# Side-chain replacements in an antibody Fv against a Knr4/Smi1-like protein

The target was a Knr4/Smi1-like domain-containing protein from Cyanophyceae: MFTKKLLPCTQEQVCCLEQRFGLTFPVAYQEFLLWGGICAGGLFEGSNCFYKSLPELRQGAEELLNRDEFPELLPEDAFVFLIHQGYIFWFFRTSEGDDPPVYGYEEGAAPIPYTSVPFKKLSSSFSKFLAELLEEEVGVRKRLQE

The starting antibody Fv had these heavy and light variable domains: VH: EVQLQQSGPELVQPGASVKISCKTSGYTNFVNYKHWVKQSHGKSLEWIGGIDRYDGDTSYKQSFKDKATLTVDKSSSTAYMELNSLTSEDSAVYYCATGKLLYWGQGTLVTVSA VL: DILLTQSPAILSVSPGERVSFSCRASQSVKKKLHWFQQRINGSPRLLIEYASTLESGIPSRFSGSGSGTDFTLTINSVESEDIADYYCQQSREGPLTFGSGTKLEIK

Predicted starting complex, target first:
């Protein structure tokens, strides 16, 4: 049993975010926010992906793409939900349904012009992606306890 | 933190092949791309190529396209580099490193016997 | 391929001295020039990214400057632990390339 806090967003906080961004979140992402949108029991510790950080993430991702001279713009309907250590970010597209695919960017991966795929599709669905991350996190914590 | 553990040193004969492993440990769900870098004794660093472990996409410096083959085992978080048709010029330390060259393996010494 | 020329090949200084390392690119890399330290028998260590941004955990005596083709790494007051080889590396276009290196020695 992990002892880290699990703190959900309230429904009002989710609605506030949606109003602020002018969008409706996919159901799968709403469920994440209502599960651990403020703190997720140690999951994603060290990343910017929780309630107070969310308004800043798209700009952070755009600044990263600009300094890296990445040849493509972030899609208009992209919602950046995580930035890790300032050089990795993840997003989904709000037009791709209620359990959308997850995409990622890693600075320094393939040197330009060697890359032909600007944003890697990391999962076909947000819920599957989150489940796999939770399974990996549990496994890491078990190894650290040994 | 991300850690990269490489396989141990290799002493091989000319004409042989060698396969070097690079296992990523720690929180691996963020780190997908691996670079490979050669350093001959007393010389600078030379980029060989890289591979994205998520989809196996590879890139190679032209001079290494016929020398090195990069592969991944997604389930074990391990990247591999195979060097073929070894000569004395291939004797070097070989490093793996993460996408922006932030985390490096400890290096693998390959010695091609005279 | 972008050639990075480092000079001098060897710097020999006394502890506490200020030292500067030069890196010149064969064509503009804008700010996509990075600096590495490699101690004897060690792996390369990223010091500075994008010409002037100090990597987390690197002592503040290290600094970097430059843009385009001419870049400088500076150690404000050299310490004995700074004995190492120093490399510049560009990421503006593939293949990634490294400079020839500058060895820092303490007299």
């Amino acid at each position: 049993m992990f002892t880290k806090k699990l703190l959900p967003c309230t429904q009002e906080q989710v609605c506030c975010l949606e109003q602020r961004f002018g969008l409706t979140f996919p159901v799968a992402y709403q469920e994440f926010l209502l599960w651990g949108g403020i703190c997720a029991g140690g999951l994603f510790e060290g990343s910017n992906c929780f309630y107070k950080s969310l308004p800043e993430l798209r700009q952070g991702a755009e600044e990263l793409l600009n300094r890296d001279e990445f040849p493509e713009l972030l899609p208009e309907d992209a919602f950046v939900f995580l930035i890790h250590q300032g050089y990795i970010f993840w997003f989904f597209r709000t037009s791709e349904g209620d359990d959308p695919p997850v995409y990622g960017y890693e600075e320094g991966a393939a040197p330009i012009p060697y890359t032909s795929v600007p944003f890697k599709k990391l999962s076909s669905s947000f819920s599957k992606f989150l489940a796999e991350l939770l399974e990996e996190e549990v496994g890491v914590r078990k190894r650290l306890q040994e | 933190e991300v850690q990269l553990q490489q396989s141990g040193p290799e002493l091989v004969q000319p004409g042989a092949s060698v396969k070097i492993s690079c296992k990523t440990s720690g929180y691996t769900n963020f780190v997908n791309y691996k670079h490979w870098v050669k350093q001959s004794h007393g010389k600078s660093l030379e980029w060989i190529g890289g591979i994205d472990r998520y989809d196996g996409d590879t890139s190679y410096k032209q001079s290494f396209k016929d020398k090195a083959t990069l592969t991944v085992d997604k389930s074990s978080s391990t990247a591999y580099m195979e060097l073929n048709s070894l000569t004395s010029e291939d004797s070097a330390v070989y490093y793996c490193a993460t996408g922006k060259l932030l985390y490096w393996g400890q290096g693998t010494l390959v010695t091609v016997s005279a | 391929d972008i050639l990075l020329t480092q000079s001098p090949a060897i710097l020999s200084v006394s502890p506490g001295e200020r030292v500067s390392f030069s890196c010149r690119a064969s064509q503009s890399v804008k700010k996509k020039l990075h600096w590495f330290q490699q101690r004897i028998n060690g792996s390369p260590r990223l010091l500075i990214e994008y010409a002037s941004t100090l990597e987390s955990g690197i002592p503040s005596r290290f600094s970097g400057s430059g843009s385009g083709t001419d870049f400088t790494l500076t150690i404000n007051s050299v310490e004995s632990e700074d004995i190492a080889d120093y490399y510049c590396q560009q990421s503006r276009e593939g293949p990634l390339t490294f400079g020839s290196g500058t060895k820092l020695e303490i007299k």

Every structure here was modelled, and each gain, loss or tie in binding is a computed estimate rather than a measurement. Numbering runs sequentially along each chain. Antibody residues are labelled heavy or light, and unlabelled residues belong to the target.

The site combined a sheet, neighbouring helices and a long loop. In the starting model, heavy CDR-H1 reached from the helix bearing L133 and E136, past L82, H84 and W90, to the strand residue E106. Aspartates in CDR-H2 surrounded K120, while basic light-chain residues faced D68 and E69. Each trial was compared with its parent, the best design up to that point.

## Trial 1: light E49R

Light E49R probably impaired binding. This framework glutamate had sat near the like-charged E107, but arginine ended up near R67, exchanging one unfavourable pairing for another. With both charges close by on the target, a simple reversal apparently solved nothing, and the parent was kept.

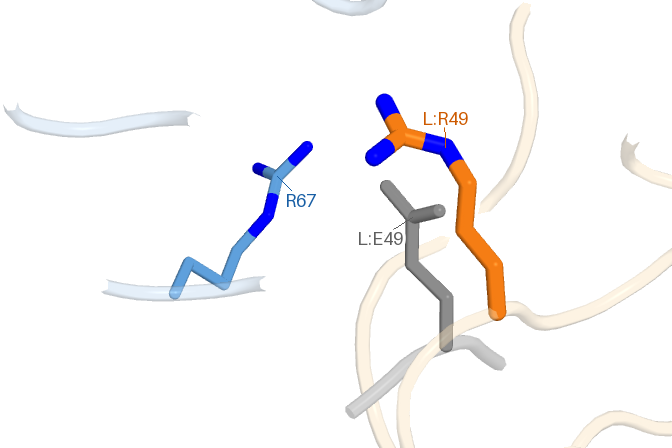
Light E49R beside target R67, with the old side chain in gray, the new one in orange and the target in blue. Each close-up shows one of several predicted models, with close polar atoms joined by dashes; the discussion ignores those that don't recur across predictions.

## Trial 2: light P95W

Introducing light P95W left the predicted affinity about the same. The CDR-L3 proline had made no steady contact, whereas tryptophan packed against P111. Ring-on-ring packing can be favourable, but here it brought no net benefit and was not carried forward.

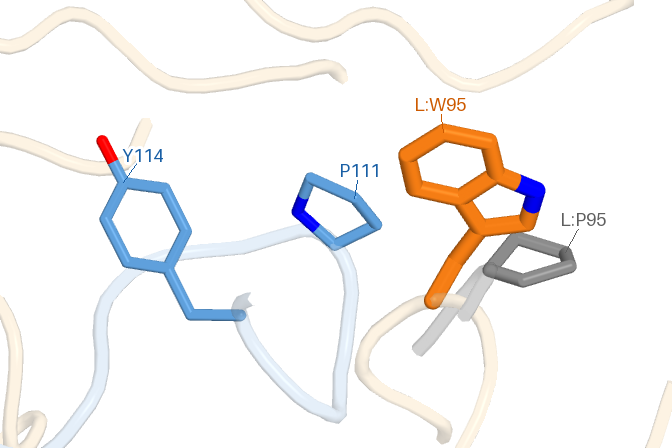
Light P95W with target P111 and Y114.

## Trial 3: heavy G99E

Under heavy G99E, the modelled interface became weaker. The CDR-H3 glycine had only grazed the stretch from E106 to A109. Glutamate pressed against E106, acid against acid, and the backbone hydrogen bonds from heavy N32 and Y33 to that residue disappeared, as did heavy L102's packing on Y87. Repulsion and crowding were both plausible causes. The glycine stayed.

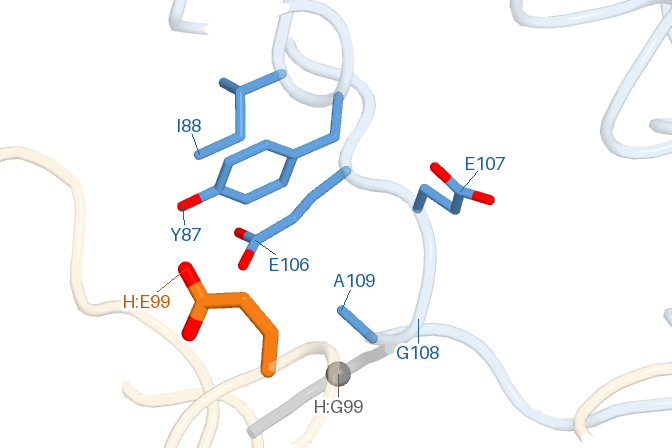
Heavy G99E with target Y87, I88 and E106 to A109.

## Trial 4: heavy Y103V and light Y50F

Engineered into the parent, heavy Y103V and light Y50F were predicted to preserve binding. Heavy Y103 had merely brushed Q85 and Y87, and valine made no steady contact. In CDR-L2, light F50 still packed on R67 and E107 but, lacking the hydroxyl, lost the hydrogen bond to E107. That bond seemed dispensable in this combination. The parent remained unchanged.

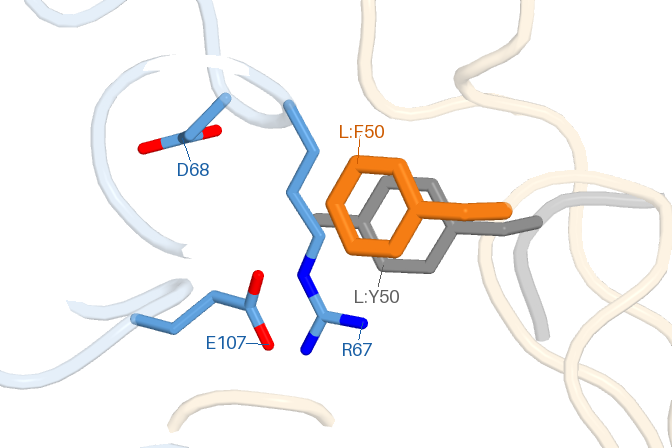
Light Y50F with target R67, D68 and E107.

## Trial 5: heavy N32I and K100R

Heavy N32I and K100R made the antibody stickier toward the target in the model. Heavy N32 had offered only a backbone hydrogen bond to E106. Isoleucine kept it and added packing on G104, Y105, E106 and L122, a strand surface that seemed to suit a branched, nonpolar side chain. Heavy K100 had lain near the like-charged R67, whereas arginine formed a salt bridge with E107 and still packed on Y87.

The pose also shifted. Heavy V31 gained packing on I88 and heavy Y33 on E106 and Y114, while losses included the salt bridge from heavy D55 to K120. Neither replacement could be credited alone, and both went into the new parent.

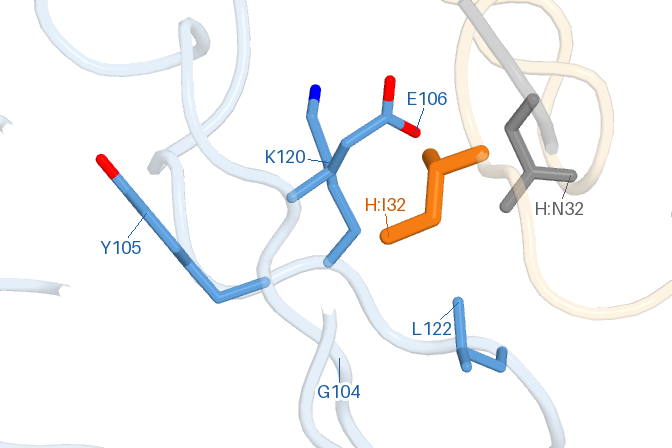
Heavy N32I with target G104, Y105, E106, K120 and L122.

## Trial 6: heavy G26E, V31L and D55N

Heavy G26E, V31L and D55N together probably weakened binding. Heavy E26 gained packing on V140, but heavy L31 lost the valine's hold on I88. Heavy position 55, now uncharged, touched the target only lightly, as before. Nearby, heavy D57 lost its backbone-directed hydrogen bonds to T115 and S116, which may have been the greater cost. All three replacements were dropped.

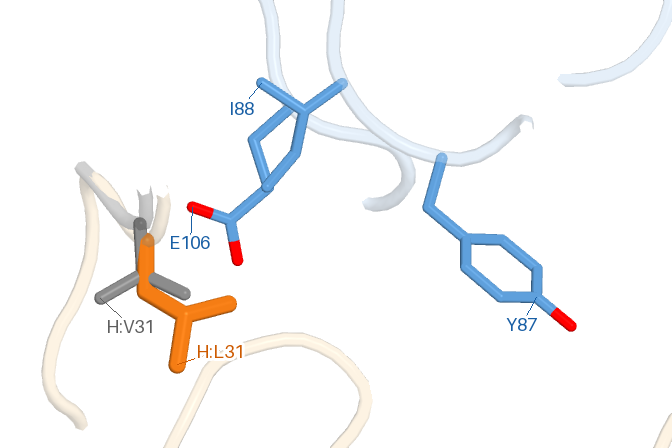
Heavy V31L with target Y87, I88 and E106.

## Trial 7: light E93R

Introducing light E93R kept the computed affinity near the parent's. Both side chains only skimmed P111, so this CDR-L3 position had no evident partner for either charge. Heavy V31 lost its packing on I88 without apparent penalty. The parent was retained.

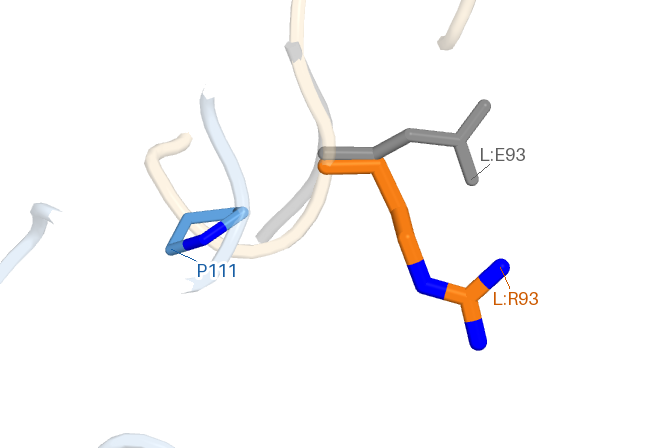
Light E93R beside target P111.

## Trial 8: heavy F30S, Y54R and S59I

Under heavy F30S, Y54R and S59I, the predicted interface became far weaker. In the parent, heavy F30 had nestled among F44, L82, H84 and W90, heavy Y54 had rested on L122, and heavy S59 on Y114. The variant could not be placed on the target with confidence, so its contacts were unknown. Removing a phenyl ring from a largely hydrophobic cluster was an obvious suspect, though the other two replacements could have contributed. None was kept.

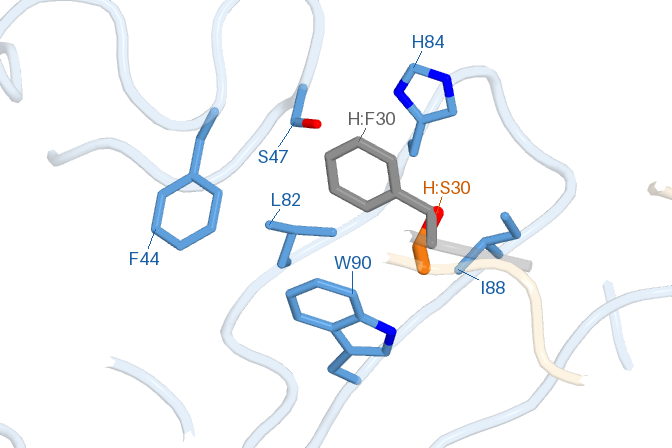
Heavy F30S with target F44, S47, L82, H84, I88 and W90.

## Trial 9: heavy V31I

Built into the parent, heavy V31I tightened the modelled binding. Its own contacts did not explain this, since isoleucine gave up the packing on I88 and only grazed E106. Elsewhere in CDR-H1, heavy Y27 gained packing on V140 and heavy T28 gained hydrogen bonds to E136, while heavy F30 lost contact with F44. The extra methyl group may have reseated the loop against the helix. This became the parent.

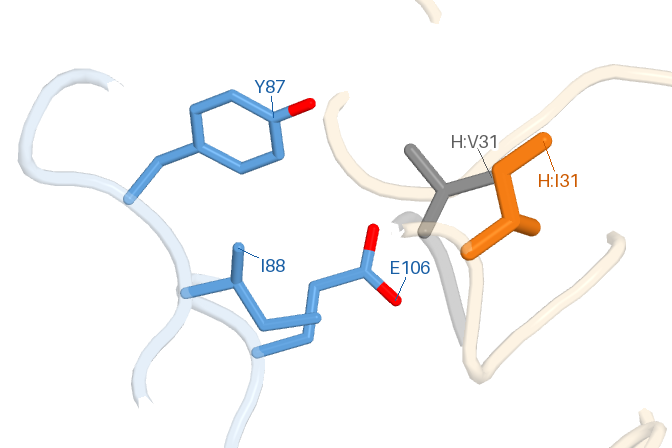
Heavy V31I with target Y87, I88 and E106.

## Trial 10: heavy N29Y, heavy D52S and light S52T

Heavy N29Y, heavy D52S and light S52T rendered the antibody stickier by prediction. Heavy N29 had packed on L133 and hydrogen-bonded to E136. Tyrosine lost that bond but spread across W90, F129, E132, L133 and E136, where aromatic and aliphatic groups offered a natural bed for a ring. Heavy S52 gave up the aspartate's salt bridge to K120, but heavy D55 regained its own. Light position 52 made no steady contact either way.

The broader packing was the likeliest source of the gain, although it was not tested alone. All three were carried forward.

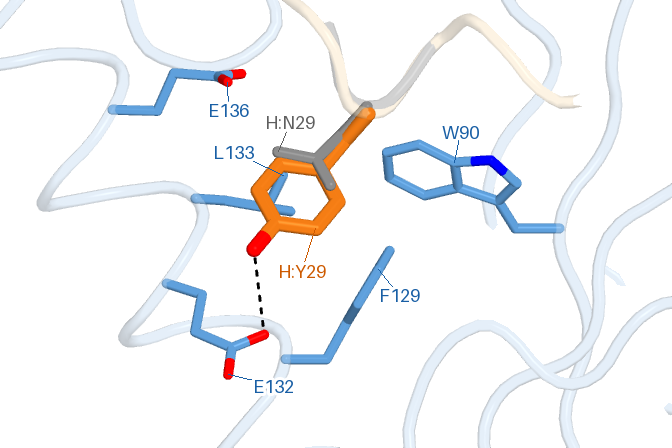
Heavy N29Y with target W90, F129, E132, L133 and E136.

## Trial 11: heavy Y29R and light E93Y

Heavy Y29R with light E93Y probably made little difference to binding. Arginine still packed on W90 and L133, lost F129 and E132, and formed salt bridges with E136 and E137. Its long stem and charged tip appeared to exploit both the greasy and the acidic parts of this patch, making up for the ring. Light Y93, like the glutamate, scarcely reached P111. The parent stood.

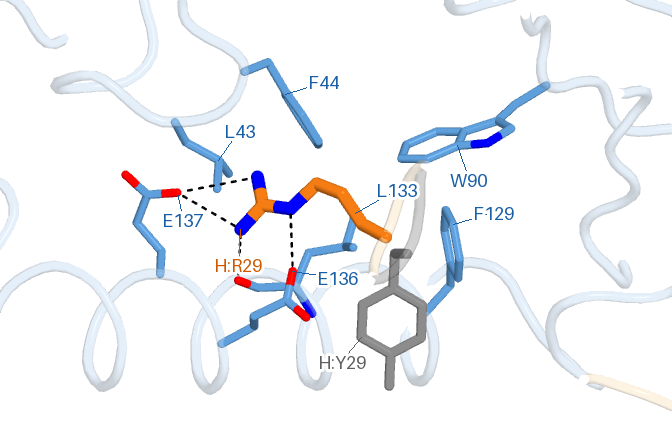
Heavy Y29R with target W90, F129, L133, E136 and E137 among the residues drawn.

## Trial 12: heavy Y29F, I32P and Y54F

Introducing heavy Y29F, I32P and Y54F sharply lowered the predicted affinity. Both phenylalanines kept the packing partners of the tyrosines they replaced. Heavy P32, however, retained only packing on E106, losing G104, Y105, K120, L122 and the backbone hydrogen bond. Heavy Y33 lost its backbone bond to E106 too. Proline has no amide hydrogen and constrains the main chain, making it the most plausible cause. The set was discarded.

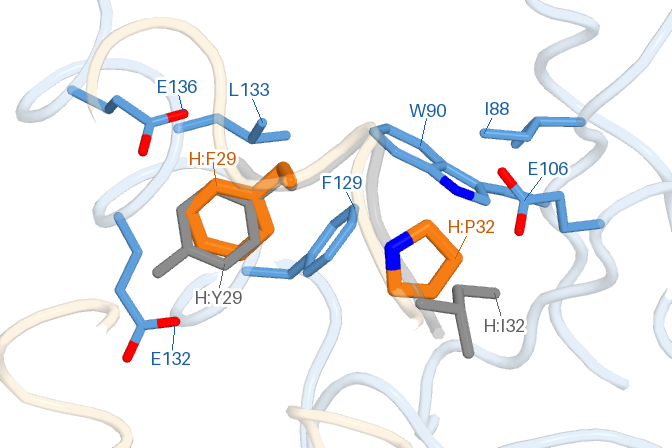
Heavy Y29F and I32P with target I88, W90, E106, F129, E132, L133 and E136.

## Trial 13: heavy D55E and light S91P

Under heavy D55E and light S91P, the computed interface weakened. The longer acid kept the K120 salt bridge and added hydrogen bonds to S116 and the K121 backbone. Light position 91 remained at the fringe of P111. However, heavy D57 lost its hydrogen bonds to T115, and heavy S59 its bond to the P113 backbone. Either replacement might have disturbed the fit against this target loop, and neither was adopted.

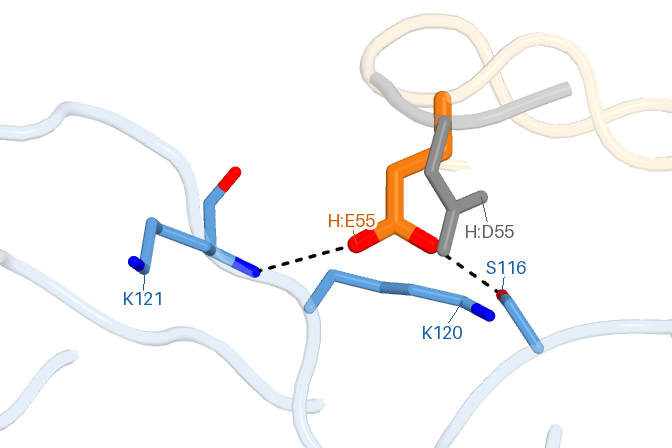
Heavy D55E with target S116, K120 and K121.

## Trial 14: heavy Y33F, light R92F and light G94N

Engineered into the parent, heavy Y33F, light R92F and light G94N were predicted to loosen binding greatly. Heavy F33 kept most of the tyrosine's contacts but lost Y114. Light F92 forfeited the salt bridge and packing with E69, and light N94 traded a main-chain hydrogen bond with P111 for packing on P113. Heavy D57 and S59 also lost bonds to the backbone of the same loop. With several polar links gone at once, no single replacement could be blamed, and the parent was kept.

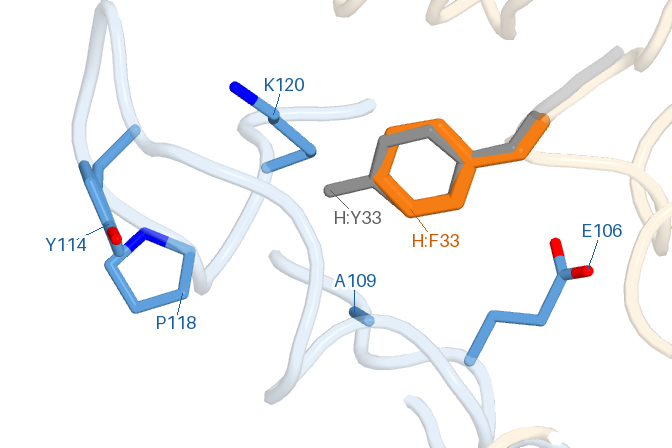
Heavy Y33F with target E106, A109, Y114, P118 and K120.

## The final design and what the target wants

The best design came from trial 10 and carried heavy N29Y, V31I, N32I, D52S and K100R, plus light S52T. It was predicted to bind far better than the start, with a confidently modelled interface.

Its sequences were: VH: EVQLQQSGPELVQPGASVKISCKTSGYTYFIIYKHWVKQSHGKSLEWIGGISRYDGDTSYKQSFKDKATLTVDKSSSTAYMELNSLTSEDSAVYYCATGRLLYWGQGTLVTVSA VL: DILLTQSPAILSVSPGERVSFSCRASQSVKKKLHWFQQRINGSPRLLIEYATTLESGIPSRFSGSGSGTDFTLTINSVESEDIADYYCQQSREGPLTFGSGTKLEIK

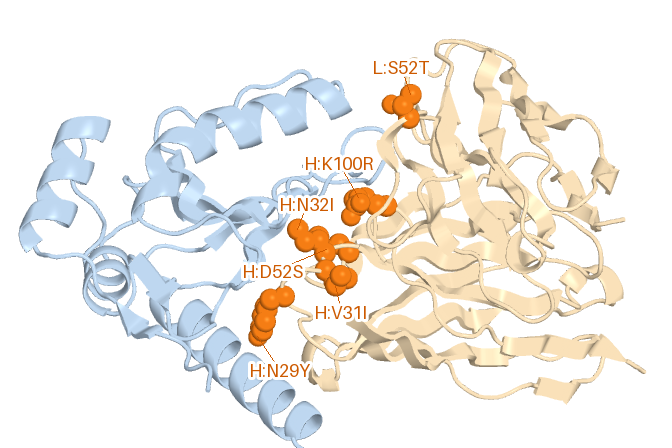
The final complex, with the target in pale blue, the antibody in pale orange and side chains that differ from the start as orange spheres.

The predictions favoured a CDR-H1 rich in large side chains. That meant tyrosine at heavy 29 (or arginine reaching E136 and E137), phenylalanine at heavy 30 against L82, H84 and W90, and isoleucines at heavy 31 and 32. Heavy I32 and Y33 combined packing with backbone hydrogen bonds to E106.

Around this core, the favoured designs placed heavy D55 and D57 against K120, heavy R100 on Y87 and E107, and light K30, K32 and R92 against E69. Hydrogen bonds from heavy D57, heavy S59 and light G94 held the loop from P111 to S116, and several weaker variants lost some of them.

The clearest things to avoid were glutamate at heavy 99, beside E106, and arginine at light 49, beside R67. Proline at heavy 32, serine at heavy 30 and loss of the light R92 charge also looked unfavourable, though each was tried only alongside other replacements. New side chains at light 93 and 95 offered no predicted gain.